# Shaping a nanobody against an SCP2 sterol-binding domain

The target, an SCP2 sterol-binding domain-containing protein from Paracoccaceae: MSEMVKAGVKALRKKVGDRKFDGSVRFVIRDEGSIRIDENGVSIDDSDAEVTLTASVDTFRGIIEGKVKPATAFMTGRLKVDGSMGTAMKLAGLLG

The starting nanobody: EVQLVESGGGLVQAGGSLRLSCVASGIDSSLEFVAWYRQPPGNERDWVATIFGSKTVYADSVKGRFTVSRDNAKNTLYLQMNSLEPEDTATYYCWDLDRQIWGQGTLVTVSS

Co-folded model of the target and the binder:
Amino acid sequence: MSEMVKAGVKALRKKVGDRKFDGSVRFVIRDEGSIRIDENGVSIDDSDAEVTLTASVDTFRGIIEGKVKPATAFMTGRLKVDGSMGTAMKLAGLLG
Amino acid sequence: EVQLVESGGGLVQAGGSLRLSCVASGIDSSLEFVAWYRQPPGNERDWVATIFGSKTVYADSVKGRFTVSRDNAKNTLYLQMNSLEPEDTATYYCWDLDRQIWGQGTLVTVSS
């Protein structure tokens, strides 16, 4: 199991806390694995979701550490969004 | 420090139109990535529309009725709301995506 994926789960669980997300999001970290956020919380899971967010390890790490801005990453192609943009924006508003 | 202030809310009859403004102060660059959210009374905040640089995206519930535009000279984002329906009643917020700053909100009430 990737150490980056484990670290990502910890960071996202801290941000989400006890809140229940009404939707499903899959983060695909290239060459590392996938993280899922849904009504049950944050887990290591590559099941299909309403929206899939794909990024490199470096981009994902930068976002988690607050060094890469998610909207900028999206506009420059470093963060790929496939599926429901509305679900992605709902998660962004929850975490923000 | 950056601040966002929404205005233009009020009471309007169904079928009517309203234009909201979101004015930014304290920024040293343009409003590139800003979103409108709304919170209906007693409900959670819901996404309405986002401007990503020159690109705009809308929630399905407002497509064709709402339009986002930007005036960079005034550091202002606008939300033009047409064909308003009672379910559009909410407090409307703007949110700077990268700066992660929310405005205080402006109330829109649509009566039948």

The site centers on two helical stretches of the target, Pro70 to Met75 and Met85 to Gly93, bordered by loop residues such as Lys69 and Gly96. The nanobody meets it with all three binding loops (CDRs) and part of its framework. Numbering runs sequentially along each chain, not by an antibody scheme.

All structures and binding effects here are computed, not measured. Each trial mutates the baseline, meaning the best design so far.

## 1. Asp98His

Problem: Is the variant with Asp98His, in CDR3, predicted to bind more weakly or more strongly than the baseline?

Solution: Probably neither. Asp98 packs against the target's Lys69 and Ala71 and hydrogen-bonds to Thr72 and the Ala71 backbone. Histidine only grazes them, while the binder's Phe33 gains contact with the target's Phe74. Those hydrogen bonds appear dispensable.

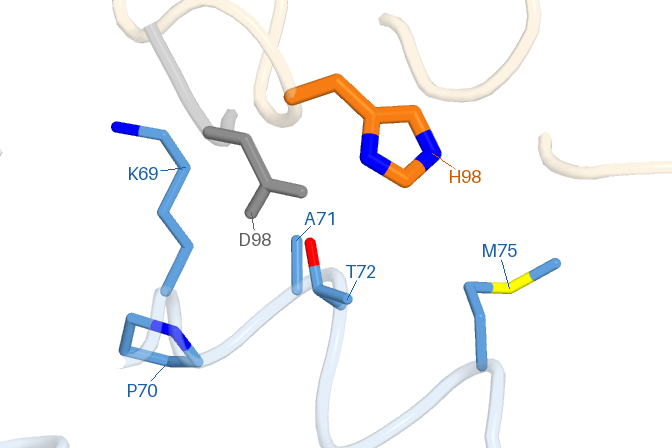
Asp98His near Lys69, Ala71 and Thr72, with the old side chain gray, the new one orange and target residues blue. In every panel, a dashed line is a polar contact in that particular model; the text goes by what most predictions agree on, which may be fewer bonds.

## 2. Asp98Asn

Problem: Does Asp98Asn raise predicted binding?

Solution: No, predicted binding is flat. Asparagine still touches the target's Lys69 and hydrogen-bonds to Thr72 and the Ala71 backbone, so the negative charge seems to add little. Asp98 stays.

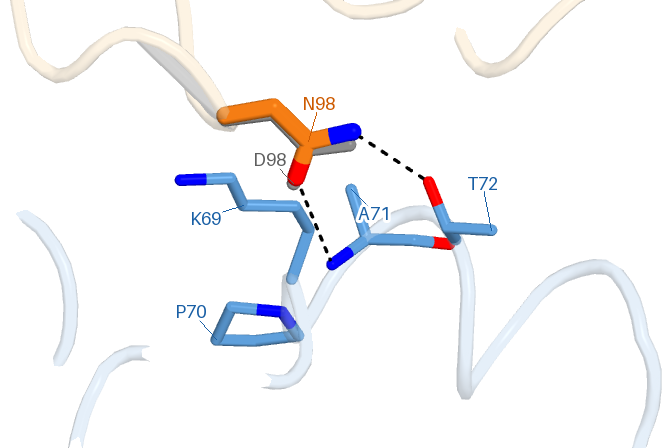
Asp98Asn beside the target's Lys69, Ala71 and Thr72.

## 3. Phe52Tyr

Problem: Is the nanobody expected to bind better or worse after Phe52Tyr, in CDR2?

Solution: Better, by prediction. Phenylalanine rests on the target's Phe74 and Met85, and tyrosine on Phe74 and Met75. The binder's Phe33 also picks up the target's Phe74 and Met89, although Leu97 loses Met89. The added hydroxyl shows no hydrogen bond to the target, so the gain may come from repacking. Tyr52 joins the baseline.

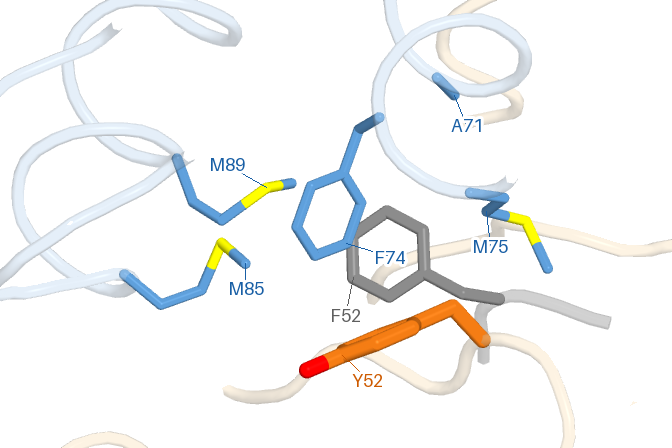
Phe52Tyr with the target's Phe74, Met75 and Met85.

## 4. Gln100Glu

Problem: Is the variant with Gln100Glu, in CDR3, predicted to bind more weakly or more strongly?

Solution: More strongly, most likely. Glutamine only brushes the target's Gly96, whereas glutamate lies against Lys69, plausibly helped by their opposite charges. The binder's Trp47 and Leu97 gain the target's Lys90 and Met89, respectively, while Leu97 leaves Ala71 and Asp98 leaves Lys69. Glu100 is carried forward.

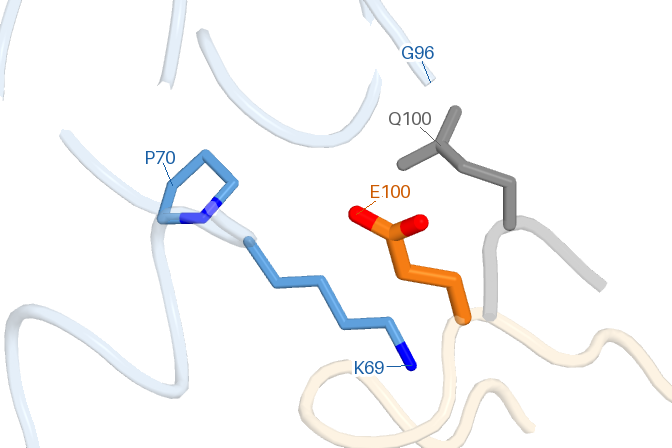
Gln100Glu near the target's Lys69 and Gly96.

## 5. Ala35Lys

Problem: Does Ala35Lys, in CDR1, raise predicted binding?

Solution: No, it sharply lowers predicted binding. Alanine barely reaches the target's Met89, and with lysine the complex cannot be modelled reliably. A long, charged side chain probably fits poorly beside this nonpolar surface.

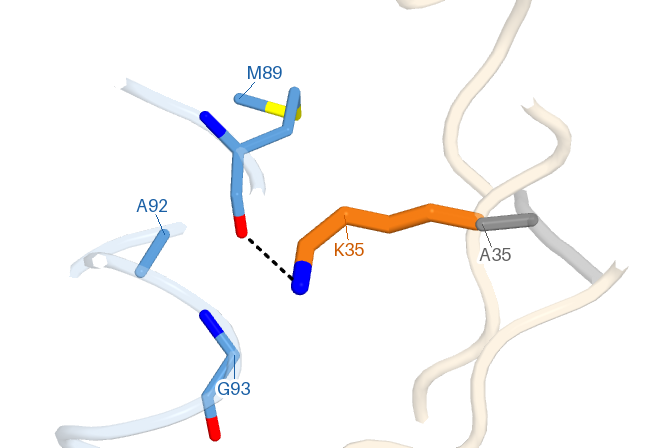
Ala35Lys with the target's Met89, Ala92 and Gly93.

## 6. Ala35Val

Problem: Is modelled binding better or worse after Ala35Val?

Solution: Worse, the prediction says. Valine does pack against the target's Met89, but the interface shifts. Among other changes, the binder's Leu97 loses Met89, Trp47 loses the target's Lys90, and Glu100 leaves Lys69. Despite gains elsewhere, the extra bulk may unsettle its neighbors. Ala35 stays.

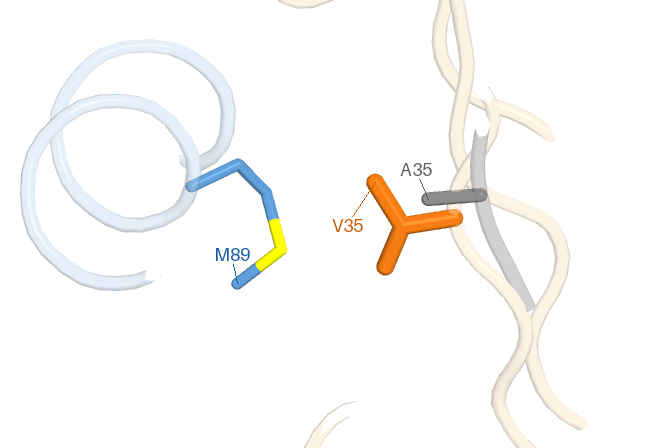
Ala35Val beside the target's Met89.

## 7. Phe33Ile

Problem: Is the variant with Phe33Ile, in CDR1, expected to bind more weakly or more strongly?

Solution: More weakly, most likely. Phenylalanine bridges both target helices, touching Ala71, Phe74, Met75 and Met89. Isoleucine keeps only Phe74 and Met75, suggesting that hydrophobicity cannot replace the ring's reach.

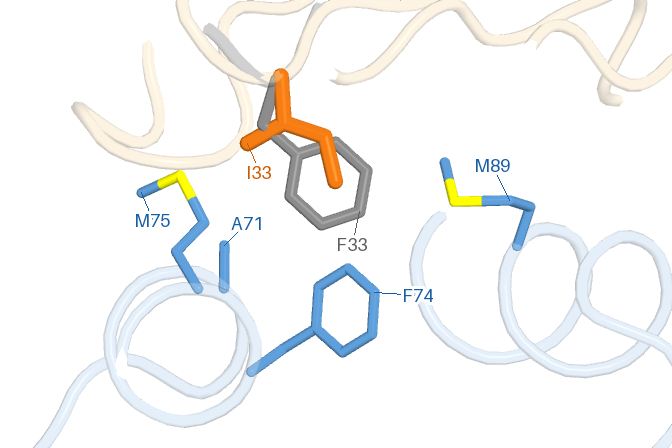
Phe33Ile among the target's Ala71, Phe74, Met75 and Met89.

## 8. Phe33Trp

Problem: Does Phe33Trp raise computed binding?

Solution: No, predicted binding falls steeply. Tryptophan keeps the target's Ala71, Phe74 and Met89 and trades Met75 for Met85. Meanwhile the binder's Trp95 loses the target's Gly96, and Glu100 loses Lys69. The larger ring may displace CDR3, though the contacts hardly explain so large a drop.

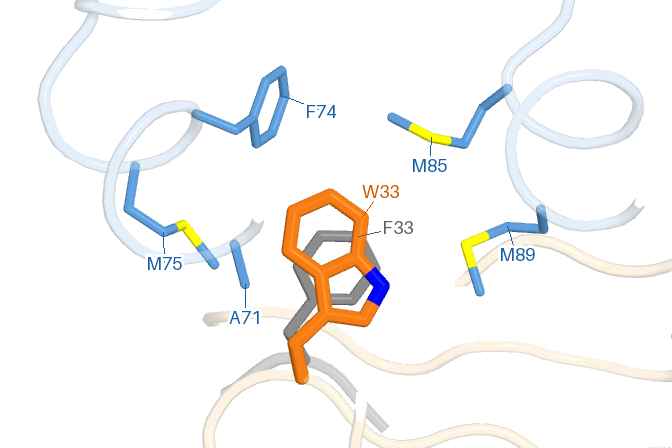
Phe33Trp with the target's Phe74, Met75, Met85 and Met89.

## 9. Asp98Leu

Problem: Is predicted binding better or worse after Asp98Leu?

Solution: Better, as modelled. In this baseline, aspartate hydrogen-bonds to the target's Thr72. Leucine instead packs on Ala71 and Thr72, and its backbone hydrogen-bonds to Lys69. The binder's Tyr37 also gains a hydrogen bond to the target's Gly93 backbone. Covering these small residues with a nonpolar side chain seems worth more than the lost polar contact. Leu98 enters the baseline.

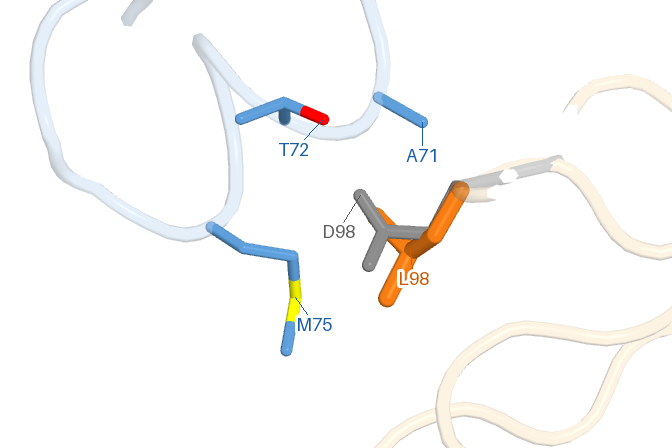
Asp98Leu beside the target's Ala71 and Thr72.

## 10. Ala35Val with Leu98 in place

Problem: Is the Ala35Val variant predicted to bind more weakly or more strongly than this new baseline?

Solution: Much more weakly, most likely. Like alanine, valine now only skims the target's Met89, and the binder's Trp47 again loses Lys90. That small change does not account for the size of the loss, but it fits a position with little spare room.

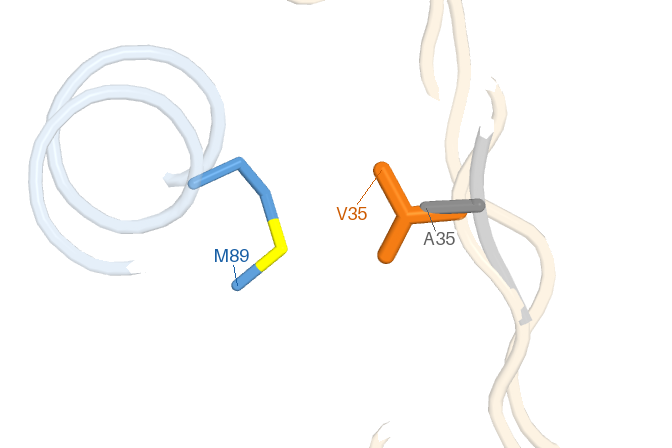
Ala35Val near the target's Met89.

## 11. Glu100Trp

Problem: Does Glu100Trp raise modelled binding?

Solution: No, predicted binding is about level. Tryptophan keeps glutamate's contact with the target's Lys69 and adds Pro70 and Gly96, but the binder's Leu98 loses its backbone hydrogen bond to Lys69. These changes may cancel, and Glu100 stays.

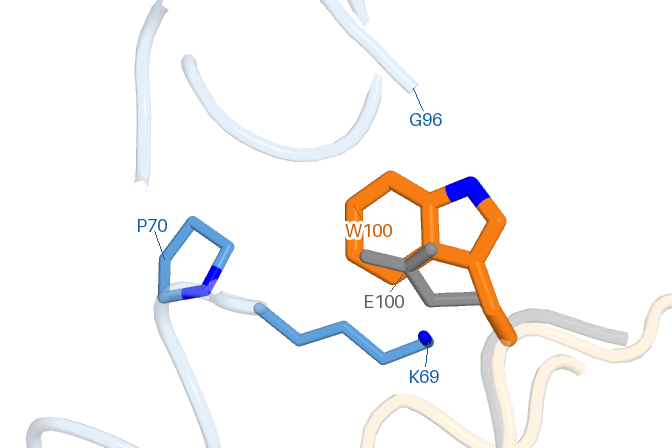
Glu100Trp with the target's Lys69, Pro70 and Gly96.

## 12. Glu100Met

Problem: Is predicted binding better or worse after Glu100Met?

Solution: Neither; it is expected to be similar. Methionine lies against the target's Lys69 just as glutamate does. Since uncharged residues do as well, reaching this lysine may matter more than pairing with its charge. The baseline is unchanged.

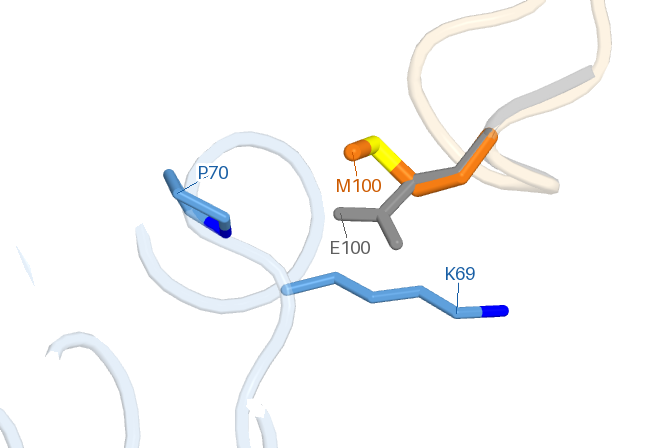
Glu100Met beside the target's Lys69 and Pro70.

## 13. Trp95Ile

Problem: Is the variant with Trp95Ile, in CDR3, expected to bind more weakly or more strongly?

Solution: More weakly, most likely. Tryptophan covers the target's Ala92 and Gly96, while isoleucine makes no lasting contact. The binder's Tyr37 also loses its hydrogen bond to the target's Gly93. Such small residues offer a shallow surface that probably suits a broad ring.

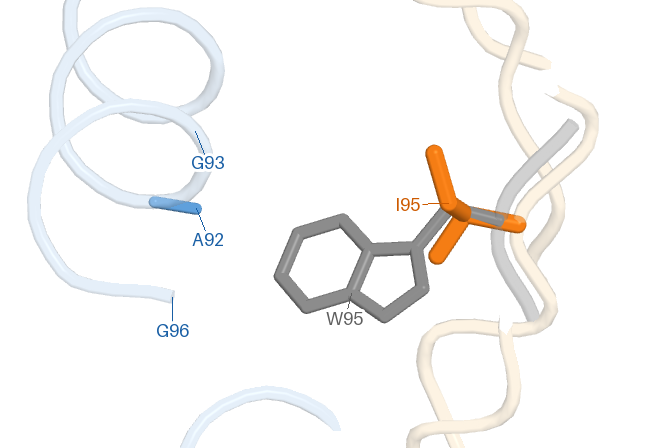
Trp95Ile near the target's Ala92, Gly93 and Gly96.

## 14. Phe33Pro

Problem: Does Phe33Pro raise computed binding?

Solution: No, it greatly lowers predicted binding. Proline touches only the target's Met75, giving up Ala71, Phe74 and Met89. It is probably too short to span the helices and may also constrain the CDR1 backbone.

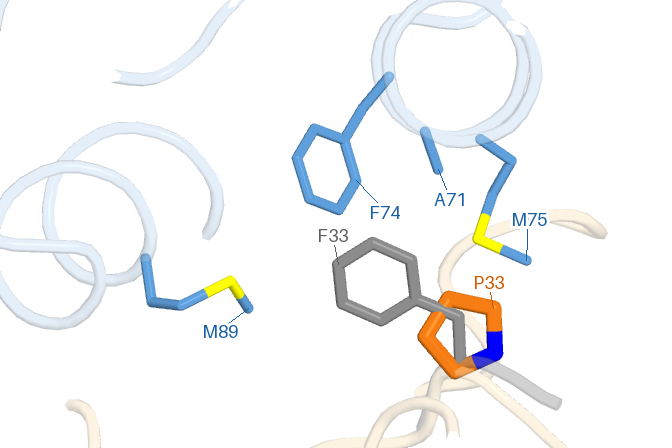
Phe33Pro with the target's Ala71, Phe74, Met75 and Met89.

## 15. Phe33Val

Problem: Is modelled binding better or worse after Phe33Val?

Solution: Far worse, by prediction. Valine also retains only the target's Met75. It fares worse against its baseline than isoleucine did, consistent with a shorter side chain leaving more of the patch uncovered.

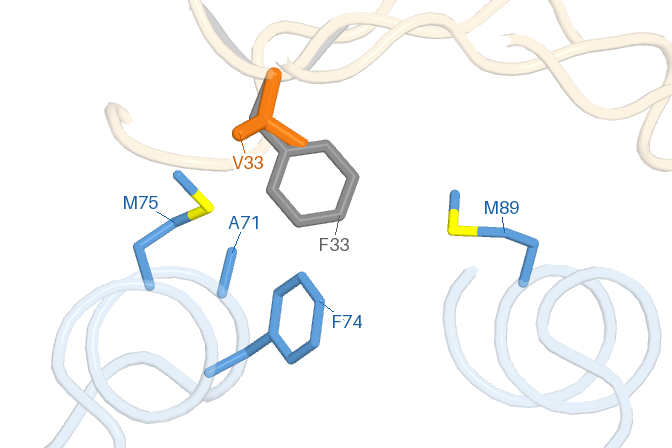
Phe33Val facing the target's Ala71, Phe74, Met75 and Met89.

## 16. Phe33Tyr

Problem: Is the Phe33Tyr variant predicted to bind more weakly or more strongly?

Solution: Much more weakly, most likely. Tyrosine keeps only the target's Met75, and the binder's Leu98 shifts from the target's Thr72 to Met75. The hydroxyl may be too bulky or polar for the spot phenylalanine fills. Phe33 stays.

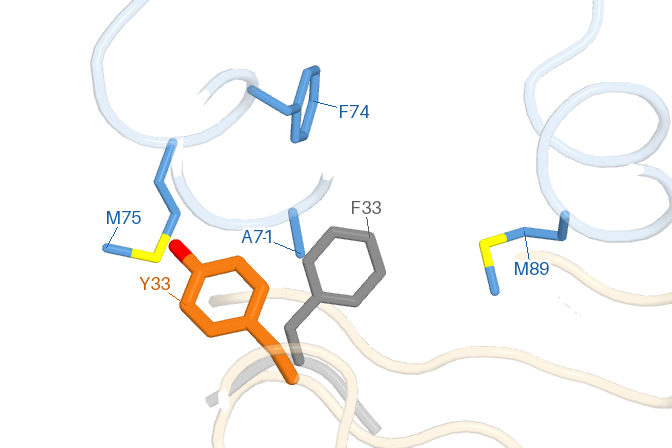
Phe33Tyr among the target's Ala71, Phe74, Met75 and Met89.

## 17. Tyr52Asp

Problem: Does Tyr52Asp raise modelled binding?

Solution: No, predicted binding drops sharply. In this baseline, tyrosine packs on the target's Phe74 and Met85, whereas aspartate merely grazes Phe74 and Met75. The binder's Phe33 also loses the target's Met89, and Leu98 loses Thr72. A short, charged group seems a poor match for this greasy patch.

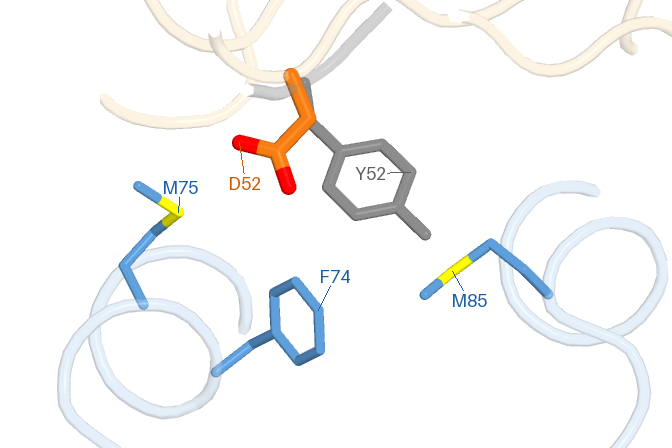
Tyr52Asp near the target's Phe74, Met75 and Met85.

## 18. Leu97Ile

Problem: Is predicted binding better or worse after Leu97Ile, in CDR3?

Solution: Worse, as computed. Both residues pack on the target's Ala71 and Met89, so the contacts do not explain the loss. Isoleucine branches closer to the backbone, which may suit the loop less well.

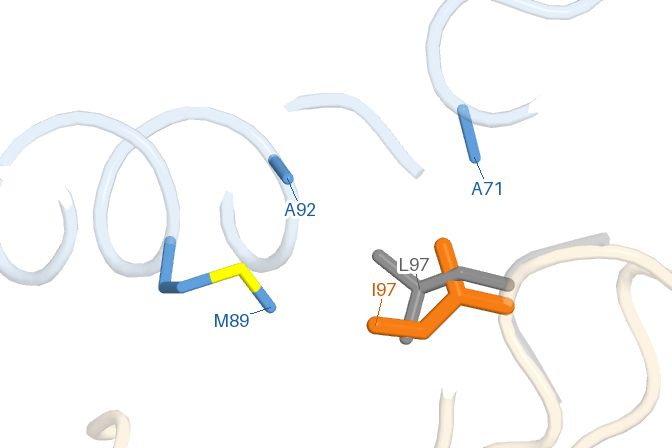
Leu97Ile with the target's Ala71, Met89 and Ala92.

## 19. Leu98Trp

Problem: Is the Leu98Trp variant expected to bind more weakly or more strongly?

Solution: More weakly, most likely. Leucine's packing on the target's Ala71 and Thr72 and its backbone hydrogen bond to Lys69 give way to glancing contacts. The binder's Tyr37 also loses its bond to the target's Gly93. Tryptophan appears too large to settle here, so Leu98 stays.

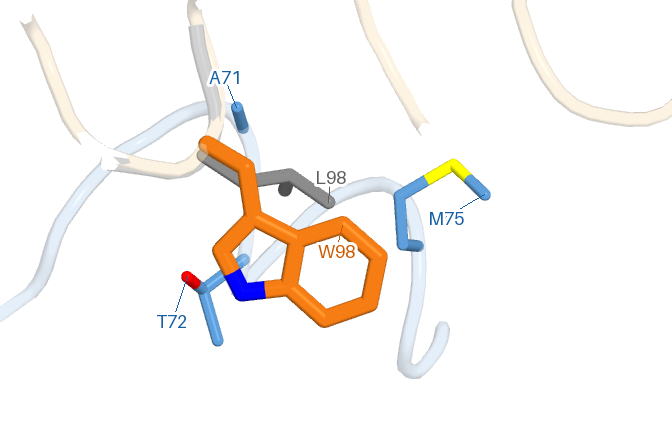
Leu98Trp beside the target's Ala71, Thr72 and Met75.

## What this target wants

The best design carries Phe52Tyr + Asp98Leu + Gln100Glu. It has a confidently modelled interface and is predicted to bind far better than the start.

Its sequence: EVQLVESGGGLVQAGGSLRLSCVASGIDSSLEFVAWYRQPPGNERDWVATIYGSKTVYADSVKGRFTVSRDNAKNTLYLQMNSLEPEDTATYYCWDLLREIWGQGTLVTVSS

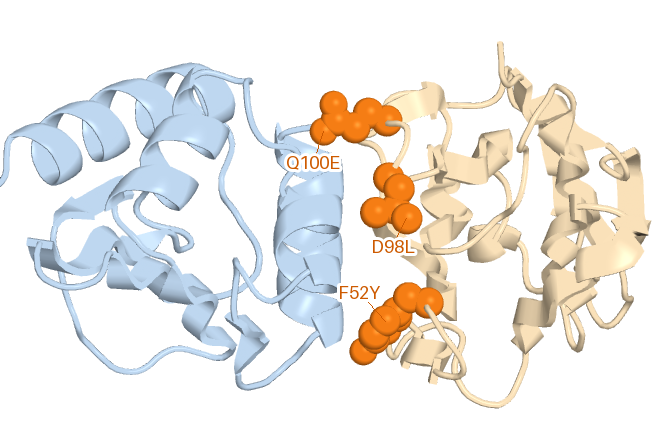
The final complex, with the target pale blue, the binder pale orange and the mutated side chains as orange spheres.

The predictions favor closely fitted, mostly nonpolar side chains over the target's Ala71, Phe74, Met75, Met85 and Met89. The binder's Phe33 is central, beating every replacement tried. Around it, they favor tyrosine at 52, leucine at 97 and 98, and tryptophan at 95 to cover the target's Ala92 and Gly96. Position 100 does best reaching the target's Lys69, whether with glutamate, methionine or tryptophan.

The binder's Tyr37, Trp47 and Thr50 complete the modelled interface around the target's Met89, and Glu44 touches the target's Arg19, but none was varied.

The predictions argue against enlarging the binder's Ala35, replacing Phe33 even with another aromatic, or putting aspartate at 52. They also disfavor isoleucine at 95 or 97 and tryptophan at 98. On this surface, shape seems to matter as much as hydrophobicity.